Interviewer: Which surface does this antibody Fv cover on its target, a coil containing protein from an unclassified Caudoviricetes virus?

Designer: Mainly one helix and nearby loops, where small and hydrophobic side chains lie among lysines and arginines. All the structures and outcomes here are computed, with no experimental confirmation.

Interviewer: The target sequence is MSMFKMHDSDPINMKETKRVDWPFKNMEVGQTVEIGSEHNEMFQKARIAAHALASTKRWKFSTDLGSNGSLYIKRTA

The starting antibody, numbered sequentially along each chain, is VH: EVQLQQSGAELVKPGASVKLSCTASGFTFTEYLIHWVKQRPEQGLEWIGRIYPEDGDTRYDPKFQGKATITADTSSNSAYLQVSSLTSEDTAVYYCARNDFQNNAMDYWGQGTSVTVSS VL: DIQMTQTTSSLSASLGDRVTISCRASQDISNFVNWYQQKPDGTVKLLIYYSYYLDSGVPSRFSGSGSGTDYSLTISNLEQEDVATYFCQQSDSGLLTFGGGTKLEIK

The two are predicted to dock like this:
């Protein structure tokens, strides 16, 4: 079960951005999270959260926008 | 409501040490970084360092390495800044601030603690 | 270490003006810049994070922009309550640094 209910466009009742429970803290080196193109409004928020965590934990992430439009975030260290 | 309550003003002599406190409420203390920021009279903001209370890891600006010591006590939701070997250069207001991973920014600041080093 | 430079230390403007405060990083910081407001009483608040996201509760007359090494904070329709010192801060490195600040006064 996804922890998120994602929408292609803003839901009628959406009024504010909620805190996101990002999976980054639980990633092992070599794991990759994919965020589908239907959630492209979240891409920069994901990069911010991953960067903040990497800086705190002294981890490294790489990010890549795939040809399918997905954002890939990989823990490399 | 999120609050960072800092300890009261300090008047101290050169060569002494001072330990400032910052007590958090309204959020889960172990989930956020706590930063310490120095501001000398009529000067800008200067980052001292930070602690991650979850694991106690600290990081300091090189200028404060050996001068400042940051600690945390998760049982009291408090962070501390100790400044040693005080000189007139340490006369400043010291702020604590929390860092939210969602925005990677210091989104709440304490009220500041004034430290005056006087001979 | 990454140096943040605000070359304008003091700025005077009239009510209703549009003002822009600049900040330059010594290297590309990929929009990892935050803006803070310090009121005369010493109260510090976050205004903008990641170059252009407005923090919750901040009036929409504040905006941020920039890329690479050059960033700015814009205040449209200046109000008396905007009298403050404005600081940029980079969060690209784990060793955080602030700009020197820009003091805004109403003439």
């Amino acid at each position: 079960m996804s922890m998120f209910k994602m929408h292609d466009s803003d839901p009628i009742n959406m009024k504010e951005t909620k805190r996101v429970d990002w999976p980054f803290k639980n990633m092992e080196v070599g794991q990759t999270v994919e965020i589908g193109s239907e959630h492209n409004e979240m891409f920069q928020k994901a990069r911010i959260a991953a960067h903040a965590l990497a800086s705190t934990k002294r981890w490294k992430f790489s990010t890549d926008l795939g040809s399918n439009g997905s954002l890939y975030i990989k823990r490399t260290a | 409501e999120v609050q960072l309550q800092q300890s009261g003003a300090e008047l101290v002599k050169p060569g002494a040490s001072v330990k400032l406190s910052c007590t958090a409420s309204g959020f889960t203390f172990t989930e956020y970084l706590i930063h310490w920021v120095k501001q000398r009279p009529e000067q800008g903001l200067e980052w001292i360092g930070r602690i991650y209370p979850e694991d106690g890891d600290t990081r300091y600006d090189p200028k404060f390495q050996g001068k400042a010591t940051i600690t945390a006590d998760t049982s009291s939701n408090s962070a501390y800044l100790q400044v040693s070997s005080l000189t007139s250069e340490d006369t400043a207001v010291y702020y604590c601030a929390r860092n939210d991973f969602q925005n990677n920014a210091m989104d709440y600041w304490g009220q500041g603690t004034s430290v005056t080093v006087s001979s | 270490d990454i140096q943040m430079t605000q070359t304008t230390s003091s700025l005077s403007a009239s009510l209703g003006d549009r003002v822009t405060i600049s900040c330059r990083a010594s290297q590309d910081i990929s929009n990892f810049v935050n803006w803070y407001q310090q009121k005369p009483d010493g109260t510090v608040k976050l205004l903008i994070y990641y170059s252009y996201y407005l923090d919750s509760g901040v009036p929409s007359r504040f905006s941020g922009s920039g890329s690479g090494t050059d960033y700015s904070l814009t205040i449209s329709n200046l109000e008396q309550e905007d009298v403050a010192t404005y600081f940029c801060q980079q969060s690209d490195s784990g060793l955080l640094t602030f700009g020197g600040g820009t003091k805004l006064e109403i003439k």

What does heavy-chain Y52D do in CDR-H2?

Designer: It ranks worse than the start. The tyrosine packs against target Thr56 and Lys57. Aspartate trades that for a salt bridge to Lys57, while heavy-chain Glu54 loses its own, so the ring is probably given up for little in return.

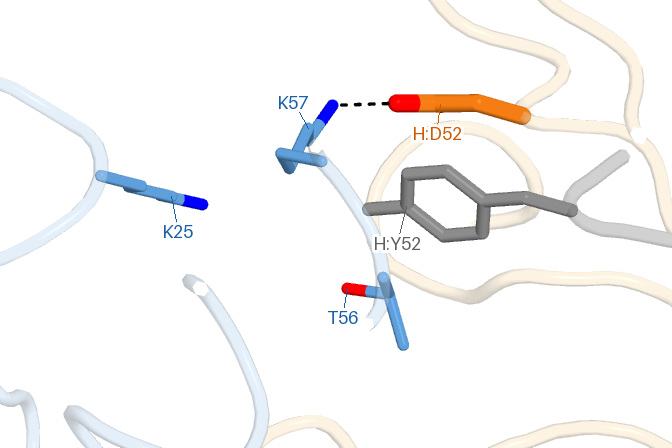
Heavy-chain Y52D near target Lys25, Thr56 and Lys57, with the old side chain gray, the new one orange and target residues blue. Dashes in these pictures mark polar contacts in a single prediction; a bond that most other predictions lack is treated as absent in the text.

Interviewer: And heavy-chain F101L + N104M, in CDR-H3?

Designer: The ranking hardly moves. Phenylalanine covers target Ala52, Leu53 and Thr56, whereas leucine reaches only Thr56. Methionine keeps asparagine's contact with Ala52 and adds Ser55, perhaps compensating.

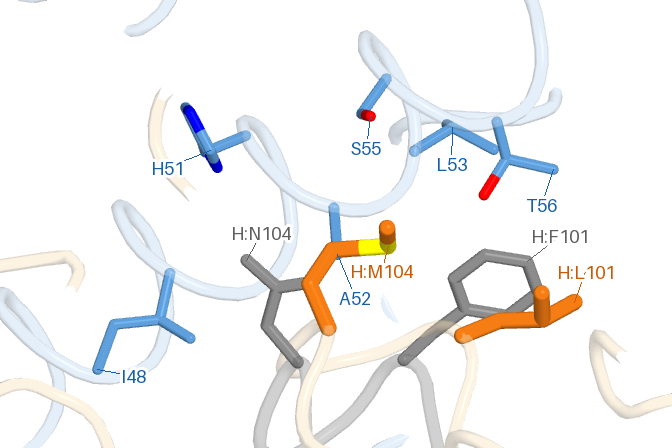
Heavy-chain F101L + N104M beside target Ala52, Leu53, Ser55 and Thr56.

Interviewer: What about heavy-chain R50Y, in CDR-H2?

Designer: The modelled interface deteriorates. Tyrosine keeps the hydrogen bond to target Thr56's backbone and removes a positive charge near Arg58. But heavy-chain Tyr52, Glu54 and Thr58 all lose contacts, suggesting that the ring unsettles its neighbors.

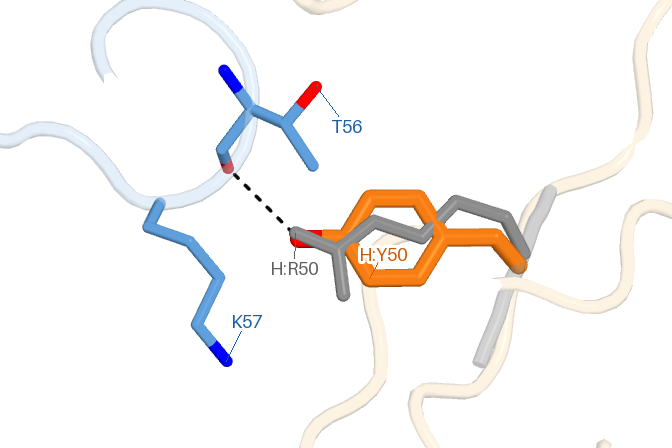
Heavy-chain R50Y near target Thr56 and Lys57, with the old binder laid onto the new pose.

Interviewer: How does light-chain G94D fare in CDR-L3?

Designer: There is no appreciable predicted change. Glycine and aspartate both just graze target Ser55, and the new charge finds no partner.

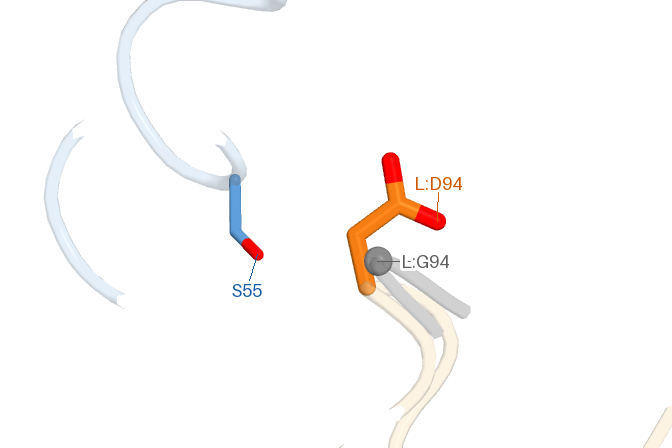
Light-chain G94D beside target Ser55.

Interviewer: What happens with heavy-chain Q102Y + light-chain S93T, in CDR-H3 and CDR-L3?

Designer: That is a predicted loss. Glutamine touches target Arg19 and hydrogen-bonds to Val20 and Trp22. Tyrosine instead packs broadly against Trp22, Phe24, Lys25, Ala49 and Leu53, but CDR-H2 loses contacts with Thr56 and Arg58, so the bulk may shift the antibody. Light-chain position 93 only skims target Ser55 either way.

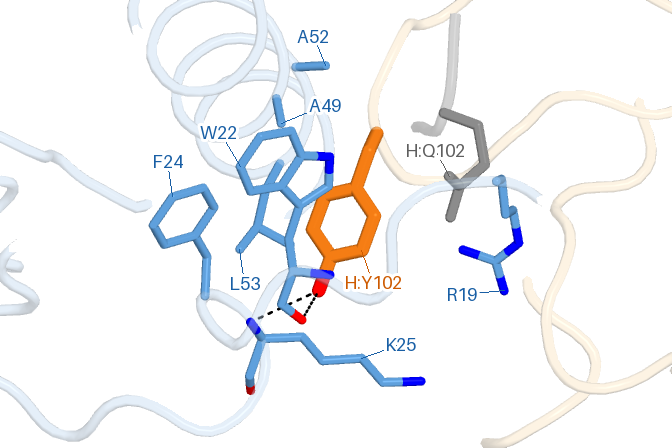
Heavy-chain Q102Y among target Arg19, Trp22, Phe24, Lys25, Ala49 and Leu53.

Interviewer: And heavy-chain E54D, in CDR-H2?

Designer: It ranks about level. The shorter acid loses glutamate's salt bridges to target Lys25 and Lys57, so these appear dispensable.

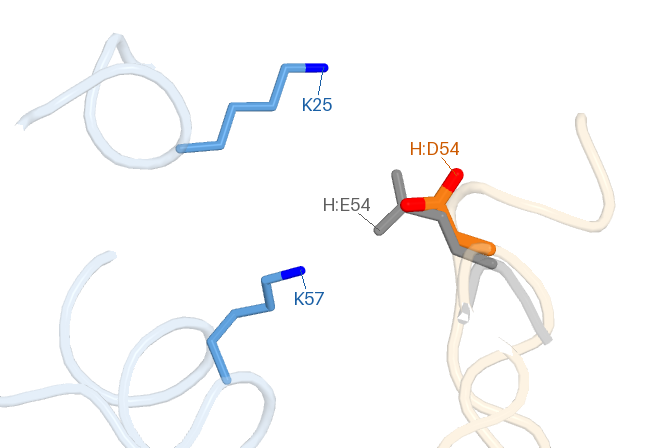
Heavy-chain E54D near target Lys25 and Lys57.

Interviewer: What comes of heavy-chain L33V + D57Y, in CDR-H1 and CDR-H2, with light-chain Y53D in CDR-L2?

Designer: A large predicted loss, and the antibody cannot be placed reliably. Originally, the leucine packs against target Thr56, the aspartate pairs with Arg58, and the tyrosine lies over Lys45 and Ile48. With all three replaced, the cause can't be singled out.

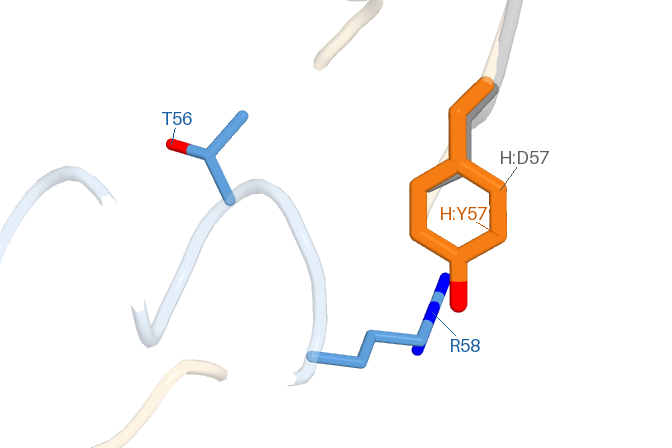
Heavy-chain D57Y near target Thr56 and Arg58, with the variant laid onto the earlier design's pose.

Interviewer: How about heavy-chain N104P + light-chain F32Y, in CDR-H3 and CDR-L1?

Designer: The modelled interface improves, making this the best design so far. Asparagine contacts target Ala52, whereas proline meets the hydrophobic Ile48 and may also stiffen the loop. Tyrosine keeps phenylalanine's packing against Ile48 and His51, and heavy-chain Glu31 gains a salt bridge to target Arg19. Either substitution could be responsible, and both carry forward.

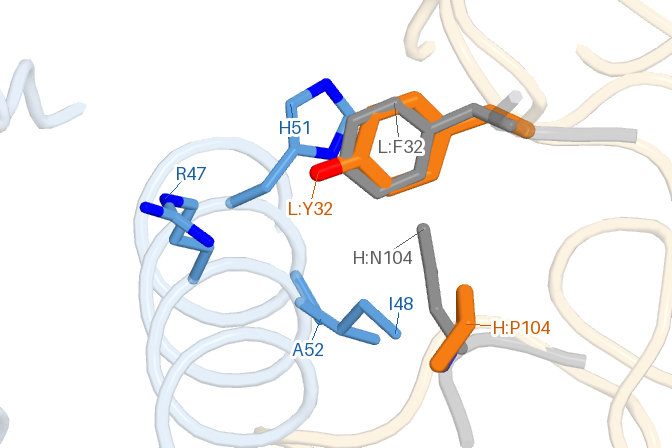
Heavy-chain N104P + light-chain F32Y around target Ile48, His51 and Ala52.

Interviewer: On that background, what does heavy-chain L33M + light-chain Y50F do, in CDR-H1 and CDR-L2?

Designer: The modelled interaction gets weaker. Methionine still lies against target Thr56, and phenylalanine against Gln44 and Ile48, so the contacts leave this unexplained.

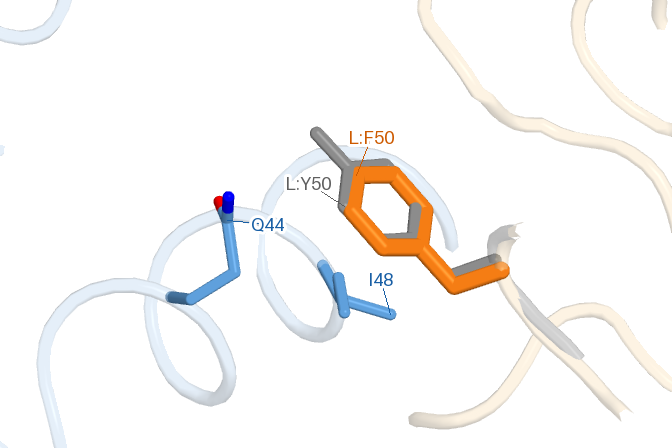
Light-chain Y50F beside target Gln44 and Ile48.

Interviewer: And light-chain Y53R?

Designer: It ranks worse than the best design so far. Arginine gains a hydrogen bond to target Gln44, but gives up tyrosine's packing against Ile48 and brings positive charge close to Lys45. Both changes plausibly cost something.

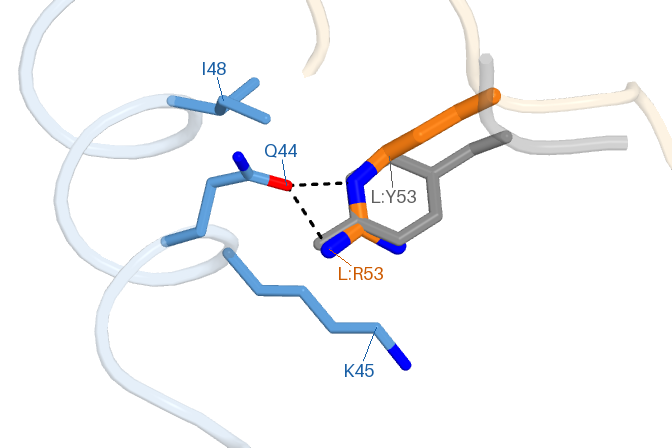
Light-chain Y53R near target Gln44, Lys45 and Ile48.

Interviewer: What does heavy-chain Q102D bring?

Designer: A predicted gain, and it joins the best design so far. By now the glutamine packs against target Trp22, Ala49 and Leu53, and aspartate keeps only Ala49. Light-chain Tyr52 gains a hydrogen bond to target Gln44. A short acid may suit this basic surface, though it forms no salt bridge, so the explanation is tentative.

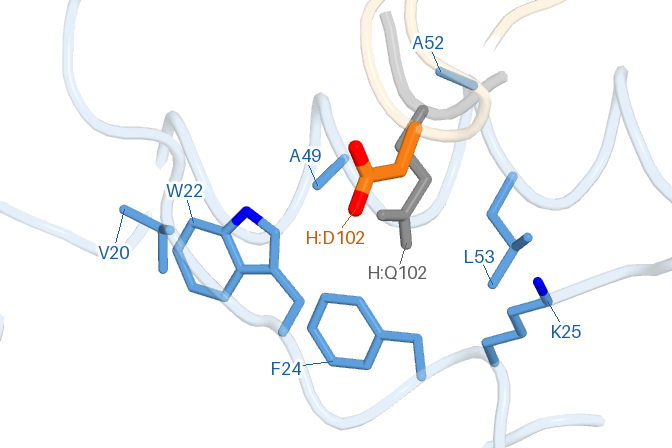
Heavy-chain Q102D near target Trp22, Ala49 and Leu53.

Interviewer: How does heavy-chain L33M + light-chain Y53F compare?

Designer: It ranks far worse. Both residues keep their packing, but heavy-chain Asp55 loses its salt bridge to target Lys57, and light-chain Tyr52 its bond to Gln44. The size of the drop is hard to explain. Both variants containing L33M lose ground, though neither isolates it.

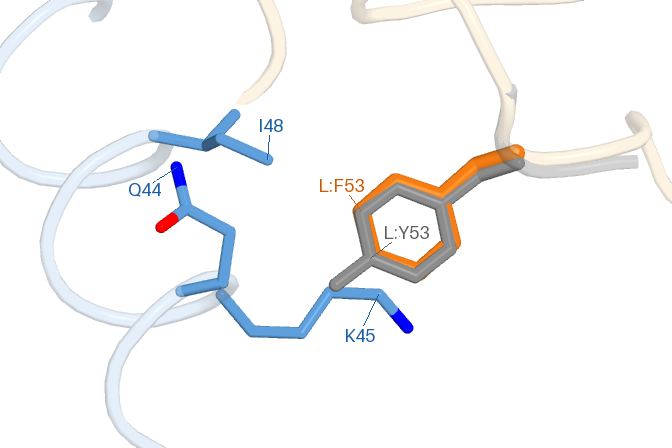
Light-chain Y53F beside target Gln44, Lys45 and Ile48.

Interviewer: What about heavy-chain D100T + P104L in CDR-H3, with light-chain Y49Q in the framework?

Designer: The modelled interface deteriorates sharply. Threonine loses aspartate's salt bridge to target Arg19, leucine contacts Ala52 in place of proline's Ile48, and glutamine drops tyrosine's faint touch on Lys45. CDR-H2 also loses bonds to Thr56 and Lys57. The missing charge and a looser loop are both plausible causes.

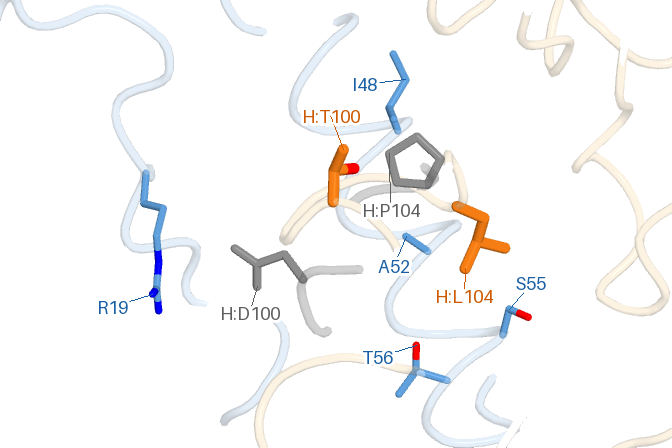
Heavy-chain D100T + P104L near target Arg19, Ile48 and Ala52.

Interviewer: And light-chain Y53V + G94Y?

Designer: The predicted loss is large, with no trustworthy binding arrangement. Valine removes the ring covering target Lys45 and Ile48, while tyrosine adds bulk where glycine grazes Ser55. Either could be disruptive.

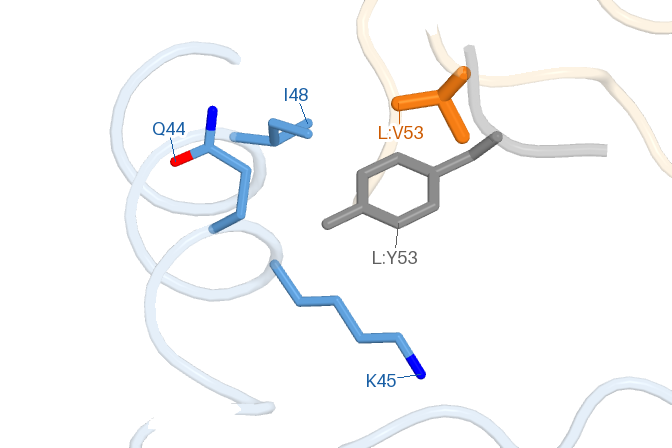
Light-chain Y53V with target Gln44, Lys45 and Ile48.

Interviewer: What happens with heavy-chain N103H in CDR-H3 and light-chain S91K + D92K in CDR-L3?

Designer: The modelled interaction gets stronger, and all three enter the best design so far. Heavy-chain position 103 still only skims target Ala52, and light-chain Lys91 brushes Ser55 as well as His51. Light-chain Lys92 loses aspartate's side-chain hydrogen bond to target His51 but keeps the backbone one. Heavy-chain Arg59 gains a bond to target Ser55's backbone. These small shifts don't clearly explain why added positive charge is accommodated beside a basic target.

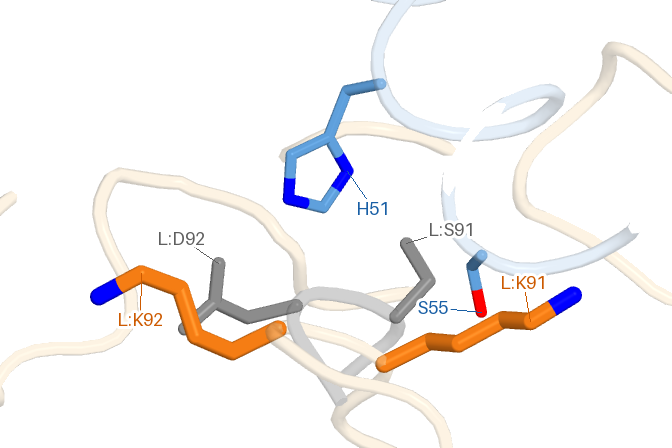
Light-chain S91K + D92K near target His51 and Ser55.

Interviewer: How does heavy-chain F101H + light-chain Y52H fare, in CDR-H3 and CDR-L2?

Designer: The ranking is essentially unchanged. Heavy-chain His101 loses phenylalanine's packing against target Lys25 and Leu53 but keeps the backbone bond to Thr56, suggesting that this packing is not essential. The light-chain substitution loses only a marginal contact with target Gln44.

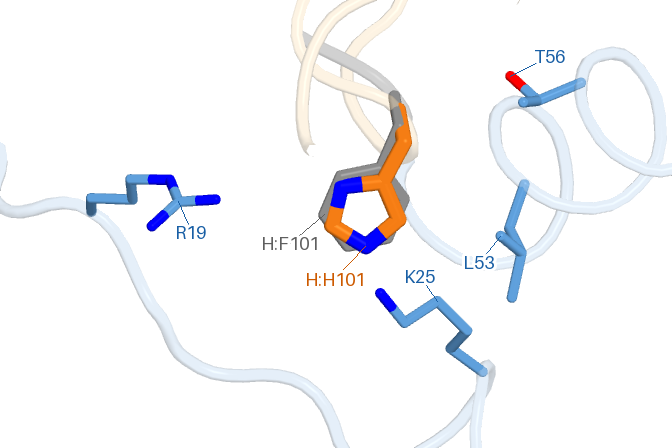
Heavy-chain F101H near target Lys25, Leu53 and Thr56.

Interviewer: And light-chain G94T?

Designer: Neither a predicted gain nor a loss. Threonine grazes target Ser55 as glycine does, and light-chain Lys92 loses its backbone bond to target His51 without evident cost.

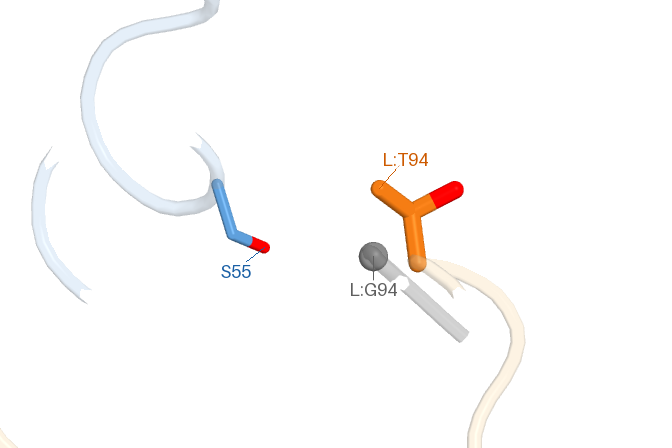
Light-chain G94T beside target Ser55.

Interviewer: Which design is best overall?

Designer: The one with heavy-chain Q102D + N103H + N104P and light-chain F32Y + S91K + D92K. It ranks far better than the start, with a confidently predicted interface.

Its sequence is VH: EVQLQQSGAELVKPGASVKLSCTASGFTFTEYLIHWVKQRPEQGLEWIGRIYPEDGDTRYDPKFQGKATITADTSSNSAYLQVSSLTSEDTAVYYCARNDFDHPAMDYWGQGTSVTVSS VL: DIQMTQTTSSLSASLGDRVTISCRASQDISNYVNWYQQKPDGTVKLLIYYSYYLDSGVPSRFSGSGSGTDYSLTISNLEQEDVATYFCQQKKSGLLTFGGGTKLEIK

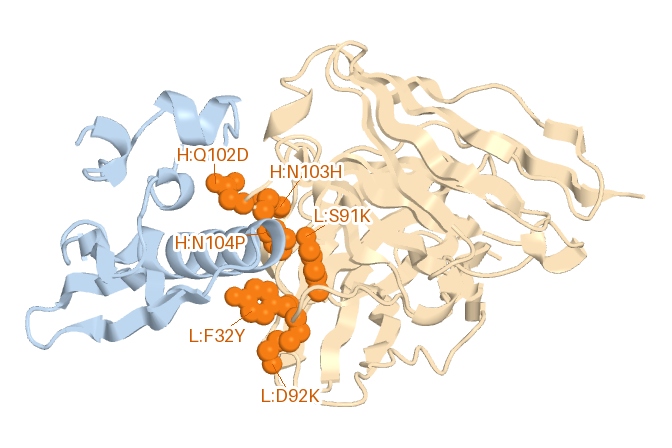
The final complex, with the target pale blue, the binder pale orange and side chains that differ from the start as orange spheres.

Interviewer: So what does this target want from a binder?

Designer: The predictions favor rings against the helix and acids facing the basic residues around it. Light-chain Tyr50 and Tyr53 and heavy-chain Pro104 cover target Ile48, while light-chain Tyr32 meets target His51. Heavy-chain Leu33 and Tyr52 pack against target Thr56, and heavy-chain Arg50 bonds to its backbone. Heavy-chain Asp55, Asp57 and Asp100 pair with target Lys57, Arg58 and Arg19, respectively. Several of these positions change only in combination, so their individual importance is uncertain.

Aspartate is favored at heavy-chain 102, while heavy-chain 54 and 101 and light-chain 94 tolerate modest changes. The predictions argue against trading heavy-chain Tyr52 for an acid, placing arginine beside target Lys45, or putting tyrosine at heavy-chain 50 and possibly 102, where added packing comes with lost contacts elsewhere.